Client: The target is the bacterial mini-circle protein: MNGFLDFQRATFAWKCAGLSAEQLRQPLPPSAMTLVGMMKHLALVEDDWFGYCLGNEPEREPWSGVDWKATPDWEWETALTDDPADVRTLWETSASRAREASRRVYETEGLGSLMKRPYPDGRAMSLRWILTHMVEEYSRHNGHADLLRESIDGRVGE
My starting minibinder is: SRRERIESLRERLVELLIKMLRGEASEADEREAMSIVRQILRLGPSPDAIGEYSFGKMDEYAEANGIDEDVLFEVQDEAASMFAEVVWEEARAQ

Predicted starting complex, target first:
């Protein structure tokens, strides 16, 4: 599971590589999605599942203090004005932490280990479920990234 | 042809990864496996296209040899990790 997920992370990095800030911010209408927005979104999802949920860790910056009800697309929108190098660093750091946290839990407790921050109703997802969900998340966005990348400079993925 | 070269490399990679599955792989075997991964990525149309082709033959071999499903999954995951290592390297180089 960790290898399959890291492969998805690596291919997303490859689809975003070698592009200017303007290209990373380029949408494919009618969608408002951009590669830099996806990168910040994936950083959020990495920290949320592997830090906040799996590890019961406090919410990290820049996610701490965001009013998600008022600004449900906050990470997508703010990515358009962030320095893309900072977004890339944020995402790479979040992914690295997630990889380490997943590896540690797998080695000590196994794939059946439950996240340490259950939902209010007491449900808790296993590491297996979280890893599977993350592969789904990345695969969806890698599909989006393929079309975005092709529209930007003609590079095709799968 | 390029496709025939990739198929030949993939067949060898499958053999090496199954040795790793059985705990029978030497350090030289592991280095050869990584070299094959790099060659496949250089010859292939894109990093995305490689994973699906490489993993299918492992299932057929494992079934024929009575290899446990959980062990097969770990071998497939190792293959994905090896491809990821090289793809990350390529992305950072751009």

Consultant: All structures and binding effects here are computed predictions, not laboratory measurements.

Client: The first step is Q94→L. Binder Q94, at the chain's end, touches target A17 and hydrogen-bonds to target R155. Is this variant expected to bind worse?

Consultant: No, it is predicted to bind far better, and becomes the reference, the design that later steps build on unless one improves it. Leucine keeps target A17 but loses the hydrogen bond. Binder P47 gains target F7 and T11, and binder F55 also reaches F7, so better packing elsewhere may contribute.

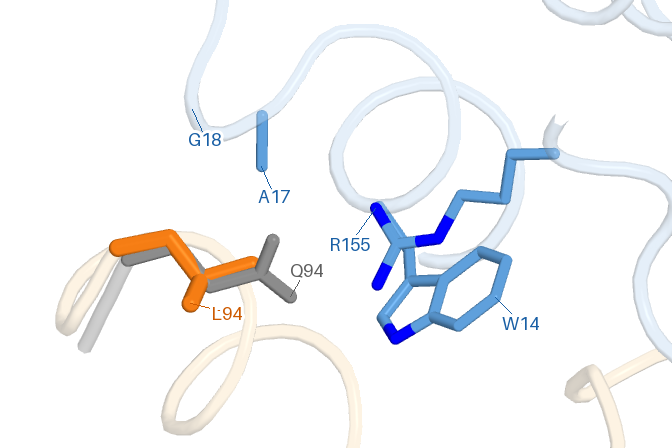
Q94→L, with the old side chain gray, the new one orange, and target W14, A17, G18 and R155 blue. These views use one predicted model apiece and draw its polar contacts as dashes; some don't hold up in repeat predictions, and the text doesn't count them.

Client: Binder A49, in helix 3, grazes target G157 and E158. Is A49→S expected to keep, gain or lose binding?

Consultant: Likely to lose a lot. Serine only brushes target E158, while binder P47 and A80 both lose target F7. Serine's weaker preference for helices may disturb this segment.

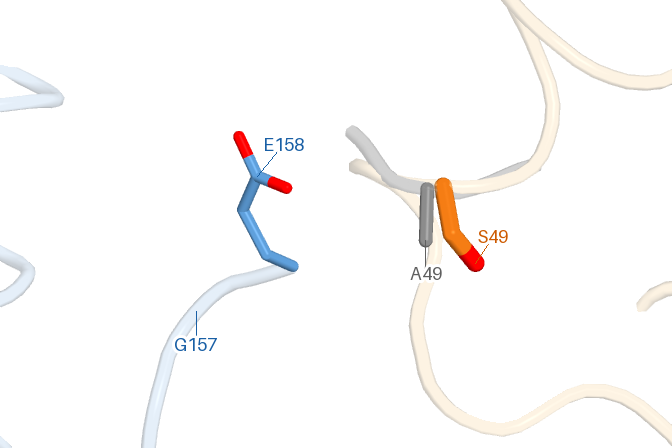
A49→S beside target G157 and E158.

Client: Binder P47, in helix 3, rests on target F7, T11 and W14; binder A80, in helix 4, on target G3, F4 and F7. Is predicted binding tighter or looser after P47→Q + A80→S?

Consultant: Much looser, as modelled. Glutamine just skims target G157, serine keeps only target G3, and binder D48 loses its salt bridge. Polar groups probably suit this greasy patch poorly, though either replacement could be responsible.

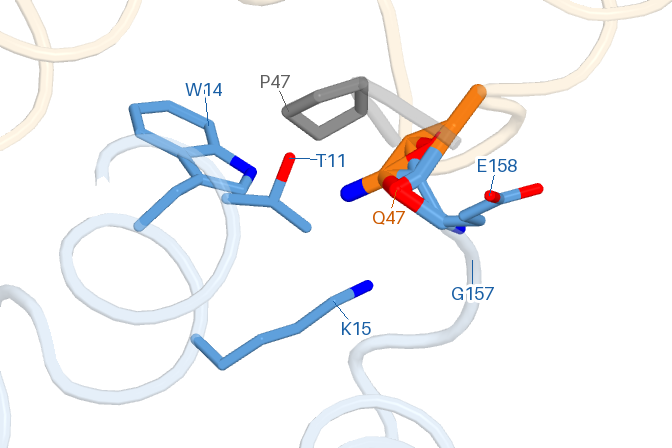
P47→Q, with the old binder overlaid on the new pose, near target T11, W14 and G157.

Client: Binder D48 forms that salt bridge with target K15, near the similarly negative target D146. With A80 on its same patch, is the binder expected to attach better after D48→E + A80→T?

Consultant: No, it is predicted to attach far less well. Glutamate keeps both charged neighbours and adds target T11, but threonine loses target F7, and nearby packing thins. Position 80 may need alanine's small size, although neither step isolates it.

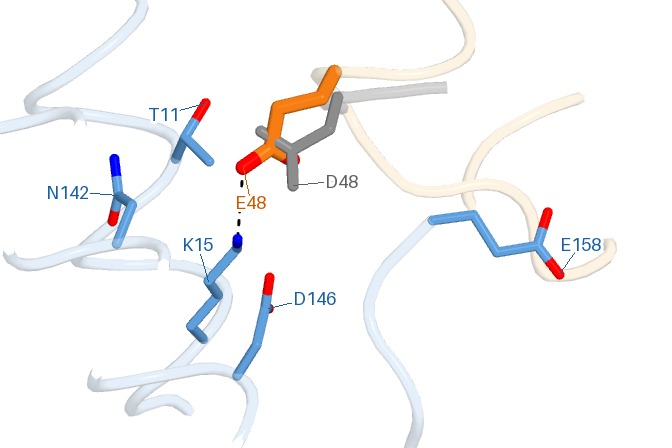
D48→E with target T11, K15 and D146.

Client: Binder loop residue S46 touches target W14 and hydrogen-bonds to target G157. Binder W88, in helix 4, hydrogen-bonds to target D6 and covers target R9, A10, A13 and W91. Evaluate S46→Q + W88→V.

Consultant: It probably underperforms the reference. Glutamine hydrogen-bonds to target K15 and V156 instead, and valine reaches only target A10. The new bonds may not repay the lost packing.

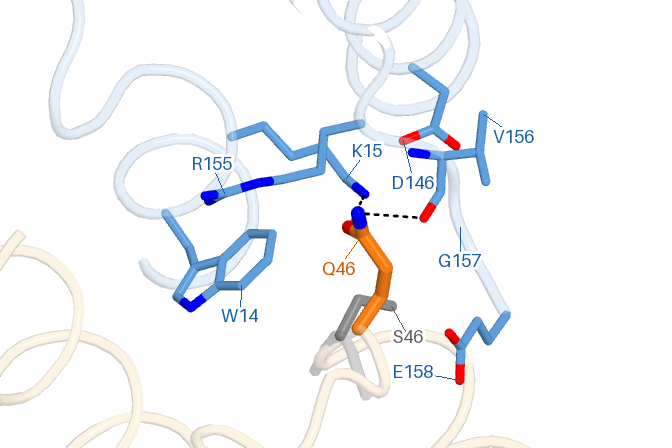
S46→Q among target W14, K15, V156 and G157.

Client: Binder G44, in a loop, lightly touches target W14 and G157. Is G44→Y + W88→Y, again replacing that broad tryptophan contact, worth synthesizing for predicted tighter binding?

Consultant: No, it is expected to bind much worse. Binder Y44 finds no steady partner. Binder Y88 keeps target R9, A10 and A13 and hydrogen-bonds to target R99, but loses target D6 and W91. Removing glycine's flexibility may also reshape the loop, since contacts around it shift.

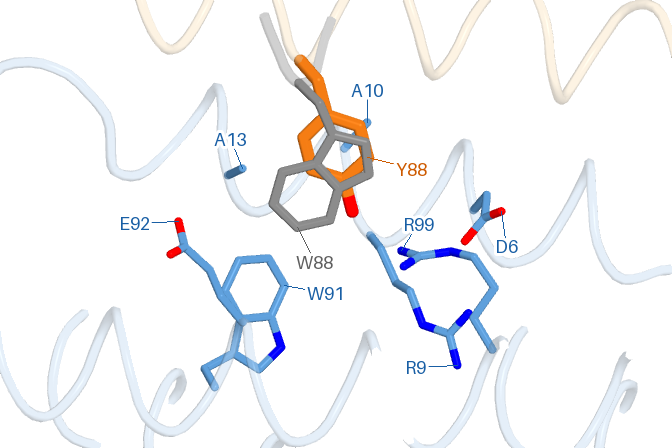
W88→Y facing target D6, R9, A10, A13, W91 and R99.

Client: Binder L17, in helix 1, has no stable contact with the target. Is L17→N expected to bind worse?

Consultant: No, about equally in the prediction. Asparagine also stays off the interface, which may be why.

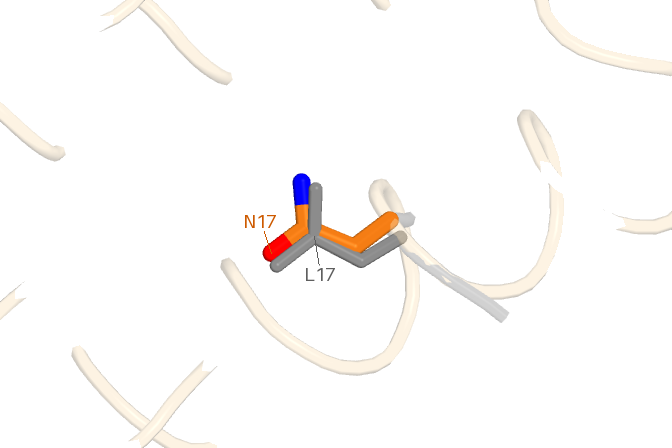
L17→N, with no target residue close enough to draw.

Client: Binder G51, in helix 3, grazes target F7; binder V87, in helix 4, sits against target A10 and W14. Is G51→A + V87→A predicted to keep, gain or lose binding?

Consultant: Likely to lose it. Binder A51 now meets target F7, but binder F55 loses that ring, and binder A87 and A91 both lose target W14. Shortening valine plausibly leaves a gap, though the added methyl at 51 may also interfere.

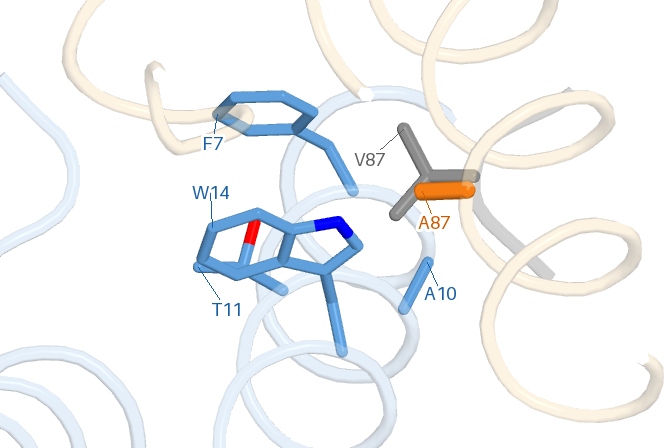
V87→A opposite target A10 and W14.

Client: Binder F55, in helix 3, lies against target F4 and F7, and binder V87 still meets target A10 and W14. Is predicted binding tighter or looser after F55→Y + V87→T?

Consultant: Neither, really, as computed. Tyrosine keeps only target F4, while threonine keeps both of valine's partners. Similar shapes probably make the hydroxyls tolerable.

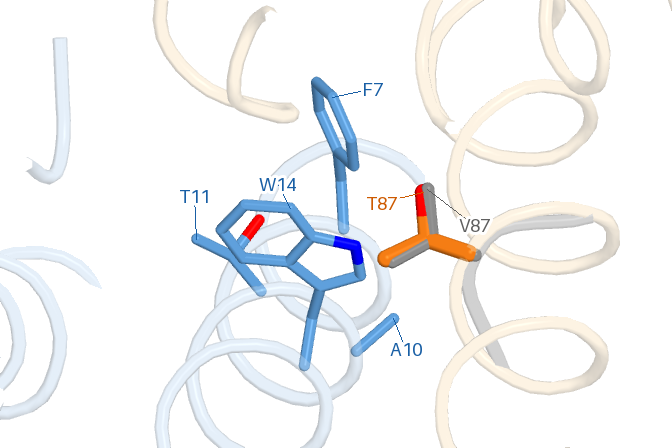
V87→T next to target A10 and W14.

Client: Binder Q76, in helix 4, leans on target F4. Is the binder predicted to attach better after Q76→E + V87→I, which also enlarges the residue against target W14?

Consultant: No, it is expected to attach far less well. No reliable bound arrangement emerges, so contacts cannot explain it. Charge beside an aromatic ring and crowding at 87 are both possibilities.

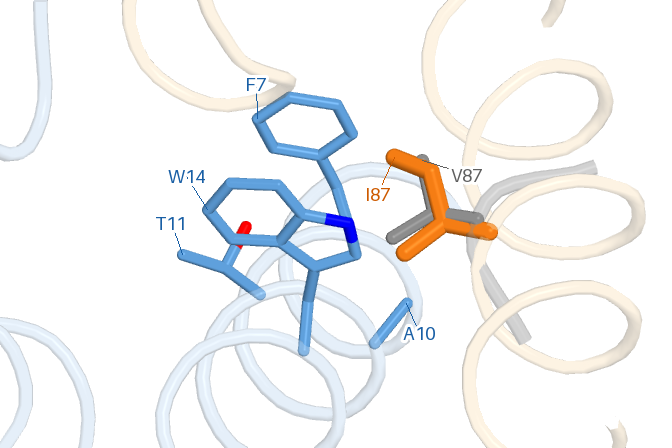
V87→I with target F7, A10, T11 and W14.

Client: Binder I18, in helix 1, makes no lasting target contact. Evaluate I18→V.

Consultant: It probably underperforms the reference by a wide margin. Valine makes none either, yet binder P47 loses target F7 and T11, and binder A80 loses F7 too. A shift within the binder's fold is possible, but the cause is unclear.

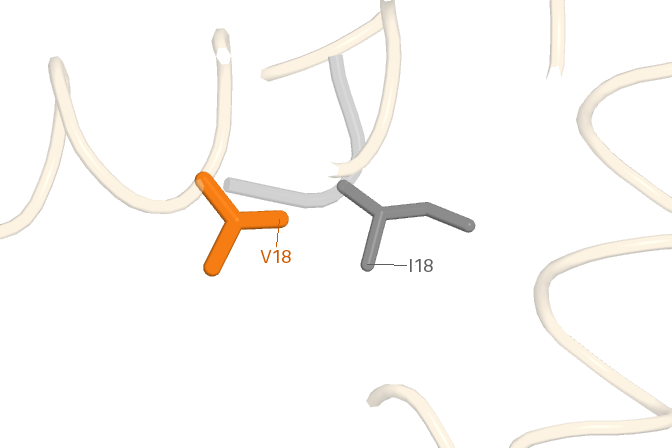
I18→V, with the old binder overlaid on the new pose and no target residue within drawing range.

Client: Binder L41, in helix 2, brushes target W14; binder F73, in helix 4, contacts target M1 and F4. Is L41→G + F73→D predicted to give tighter binding, and so worth synthesizing?

Consultant: Probably not; predicted binding looks unchanged. Neither new residue holds a target contact, suggesting that the old ones are dispensable, unless opposing effects cancel.

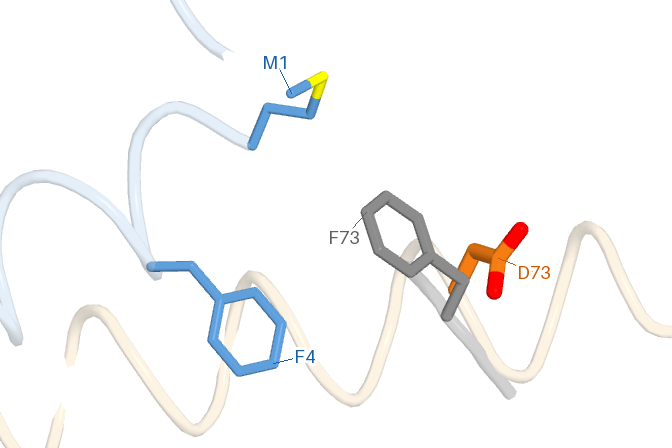
F73→D near target M1 and F4.

Client: Binder D77, in helix 4, nestles against target M1, G3 and F4 and hydrogen-bonds to their backbone. Is D77→N expected to bind worse?

Consultant: Yes, far worse by prediction, with no dependable placement on the target. A carboxylate suits the exposed backbone NH groups at the start of a helix, and neutral asparagine probably caps the target's helix less well.

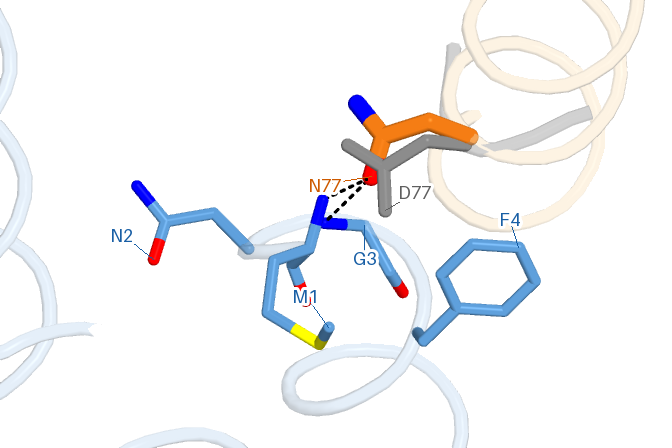
D77→N at target M1, N2, G3 and F4.

Client: Binder S81, in helix 4, only skims target G3, as binder L41 does target W14. Is L41→F + S81→E expected to keep, gain or lose binding?

Consultant: Likely to lose heavily. Phenylalanine settles onto target W14, but glutamate presses against target D6. Repulsion between the acids is a plausible cause, though not isolated.

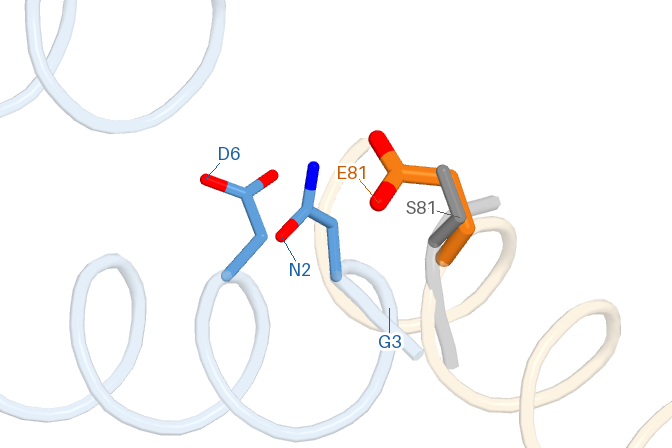
S81→E beside target N2, G3 and D6.

Client: Binder R5, in helix 1, has no steady target partner, while binder W88 spans target D6, R9, A10, A13 and W91. Is predicted binding tighter or looser after R5→Q + W88→M?

Consultant: Neither, really, as modelled. Glutamine stays clear, and methionine retains target A10, A13 and W91 without the hydrogen bond. Valine and tyrosine both miss target W91, so reaching it may matter, though their companion replacements blur the comparison.

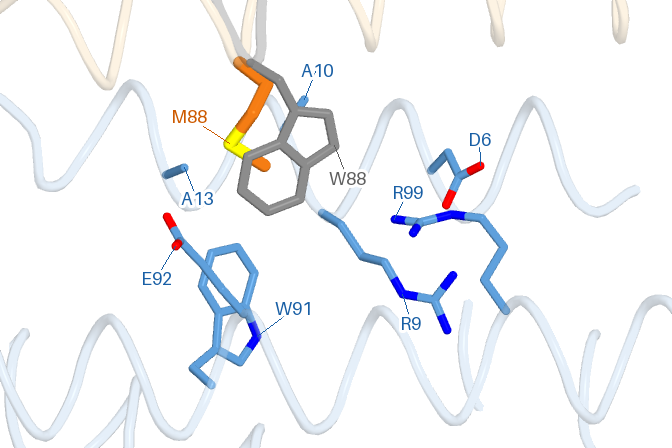
W88→M facing target D6, A10, A13 and W91.

Client: Binder F73 touches target M1 and F4, and binder L94 touches target A17. Is the binder expected to attach better after F73→E + L94→Q?

Consultant: Yes, it is predicted to attach better, and becomes the reference. Glutamate merely grazes target F4, while glutamine keeps target A17 and restores the hydrogen bond to target R155. Binder D48 and E52 now sit near the like-charged target E158, apparently a tolerable cost.

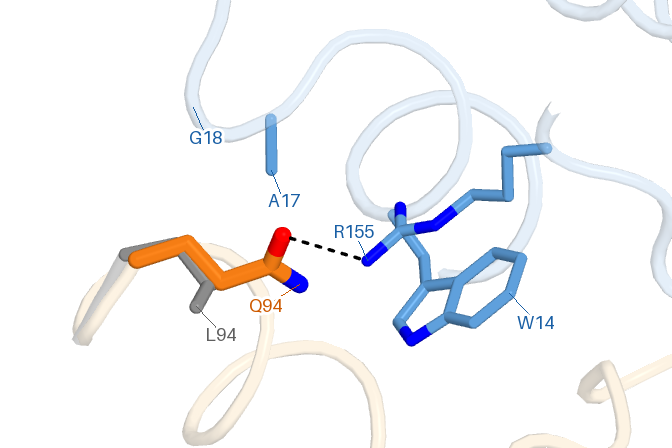
L94→Q with target A17 and R155.

Client: Binder S1, at the chain's start, has no persistent target contact. Evaluate S1→G.

Consultant: It probably matches the reference, so serine stays. Glycine likewise makes no steady contact, presumably leaving little to change.

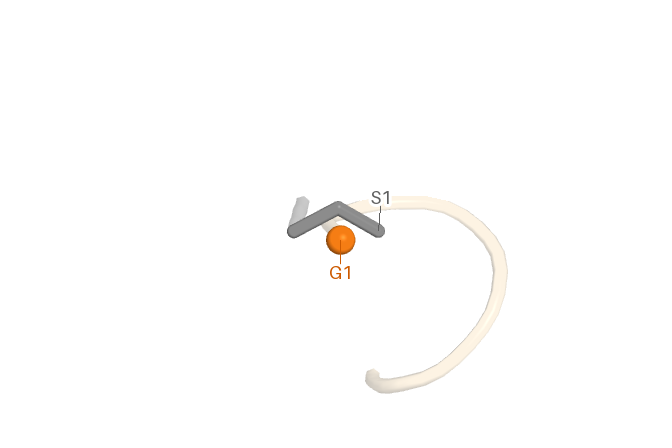
S1→G, with no target residue near enough to show.

Client: Which design is best overall?

Consultant: The predictions favor this one: SRRERIESLRERLVELLIKMLRGEASEADEREAMSIVRQILRLGPSPDAIGEYSFGKMDEYAEANGIDEDVLEEVQDEAASMFAEVVWEEARAQ

It is expected to bind far better than the start. Because position 94 returns to glutamine, F73→E is the only difference and accounts for that gain. Its faint contact does not explain why, and aspartate there, paired with L41→G, brings no predicted gain.

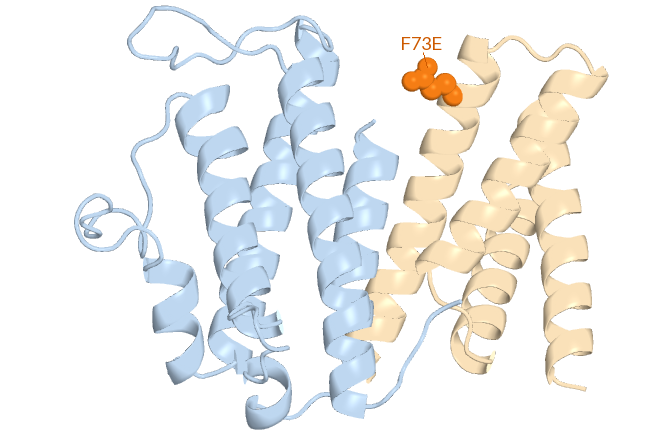
The final complex, with the target pale blue, the binder pale orange and the changed side chain, E73, as orange spheres.

Client: What does this target want from a binder?

Consultant: The predictions favor an aspartate at binder position 77, capping the target's first helix, and nonpolar packing along target F4, F7, A10, A13 and W14. The binder supplies that with P47, aromatic F55 and F83, small A80, A84 and A91, a valine-sized residue at 87, and tryptophan or methionine at 88. At the edges, binder D48 pairs with target K15, position 94 accepts glutamine or leucine, and glutamate is favored over phenylalanine at 73.

They disfavor neutralizing binder D77 and, less certainly because the replacements come in pairs, polar residues at 47 and 80 or acids at 76 and 81. Even mild replacements with little or no target contact, such as A49→S and I18→V, can sharply reduce predicted binding.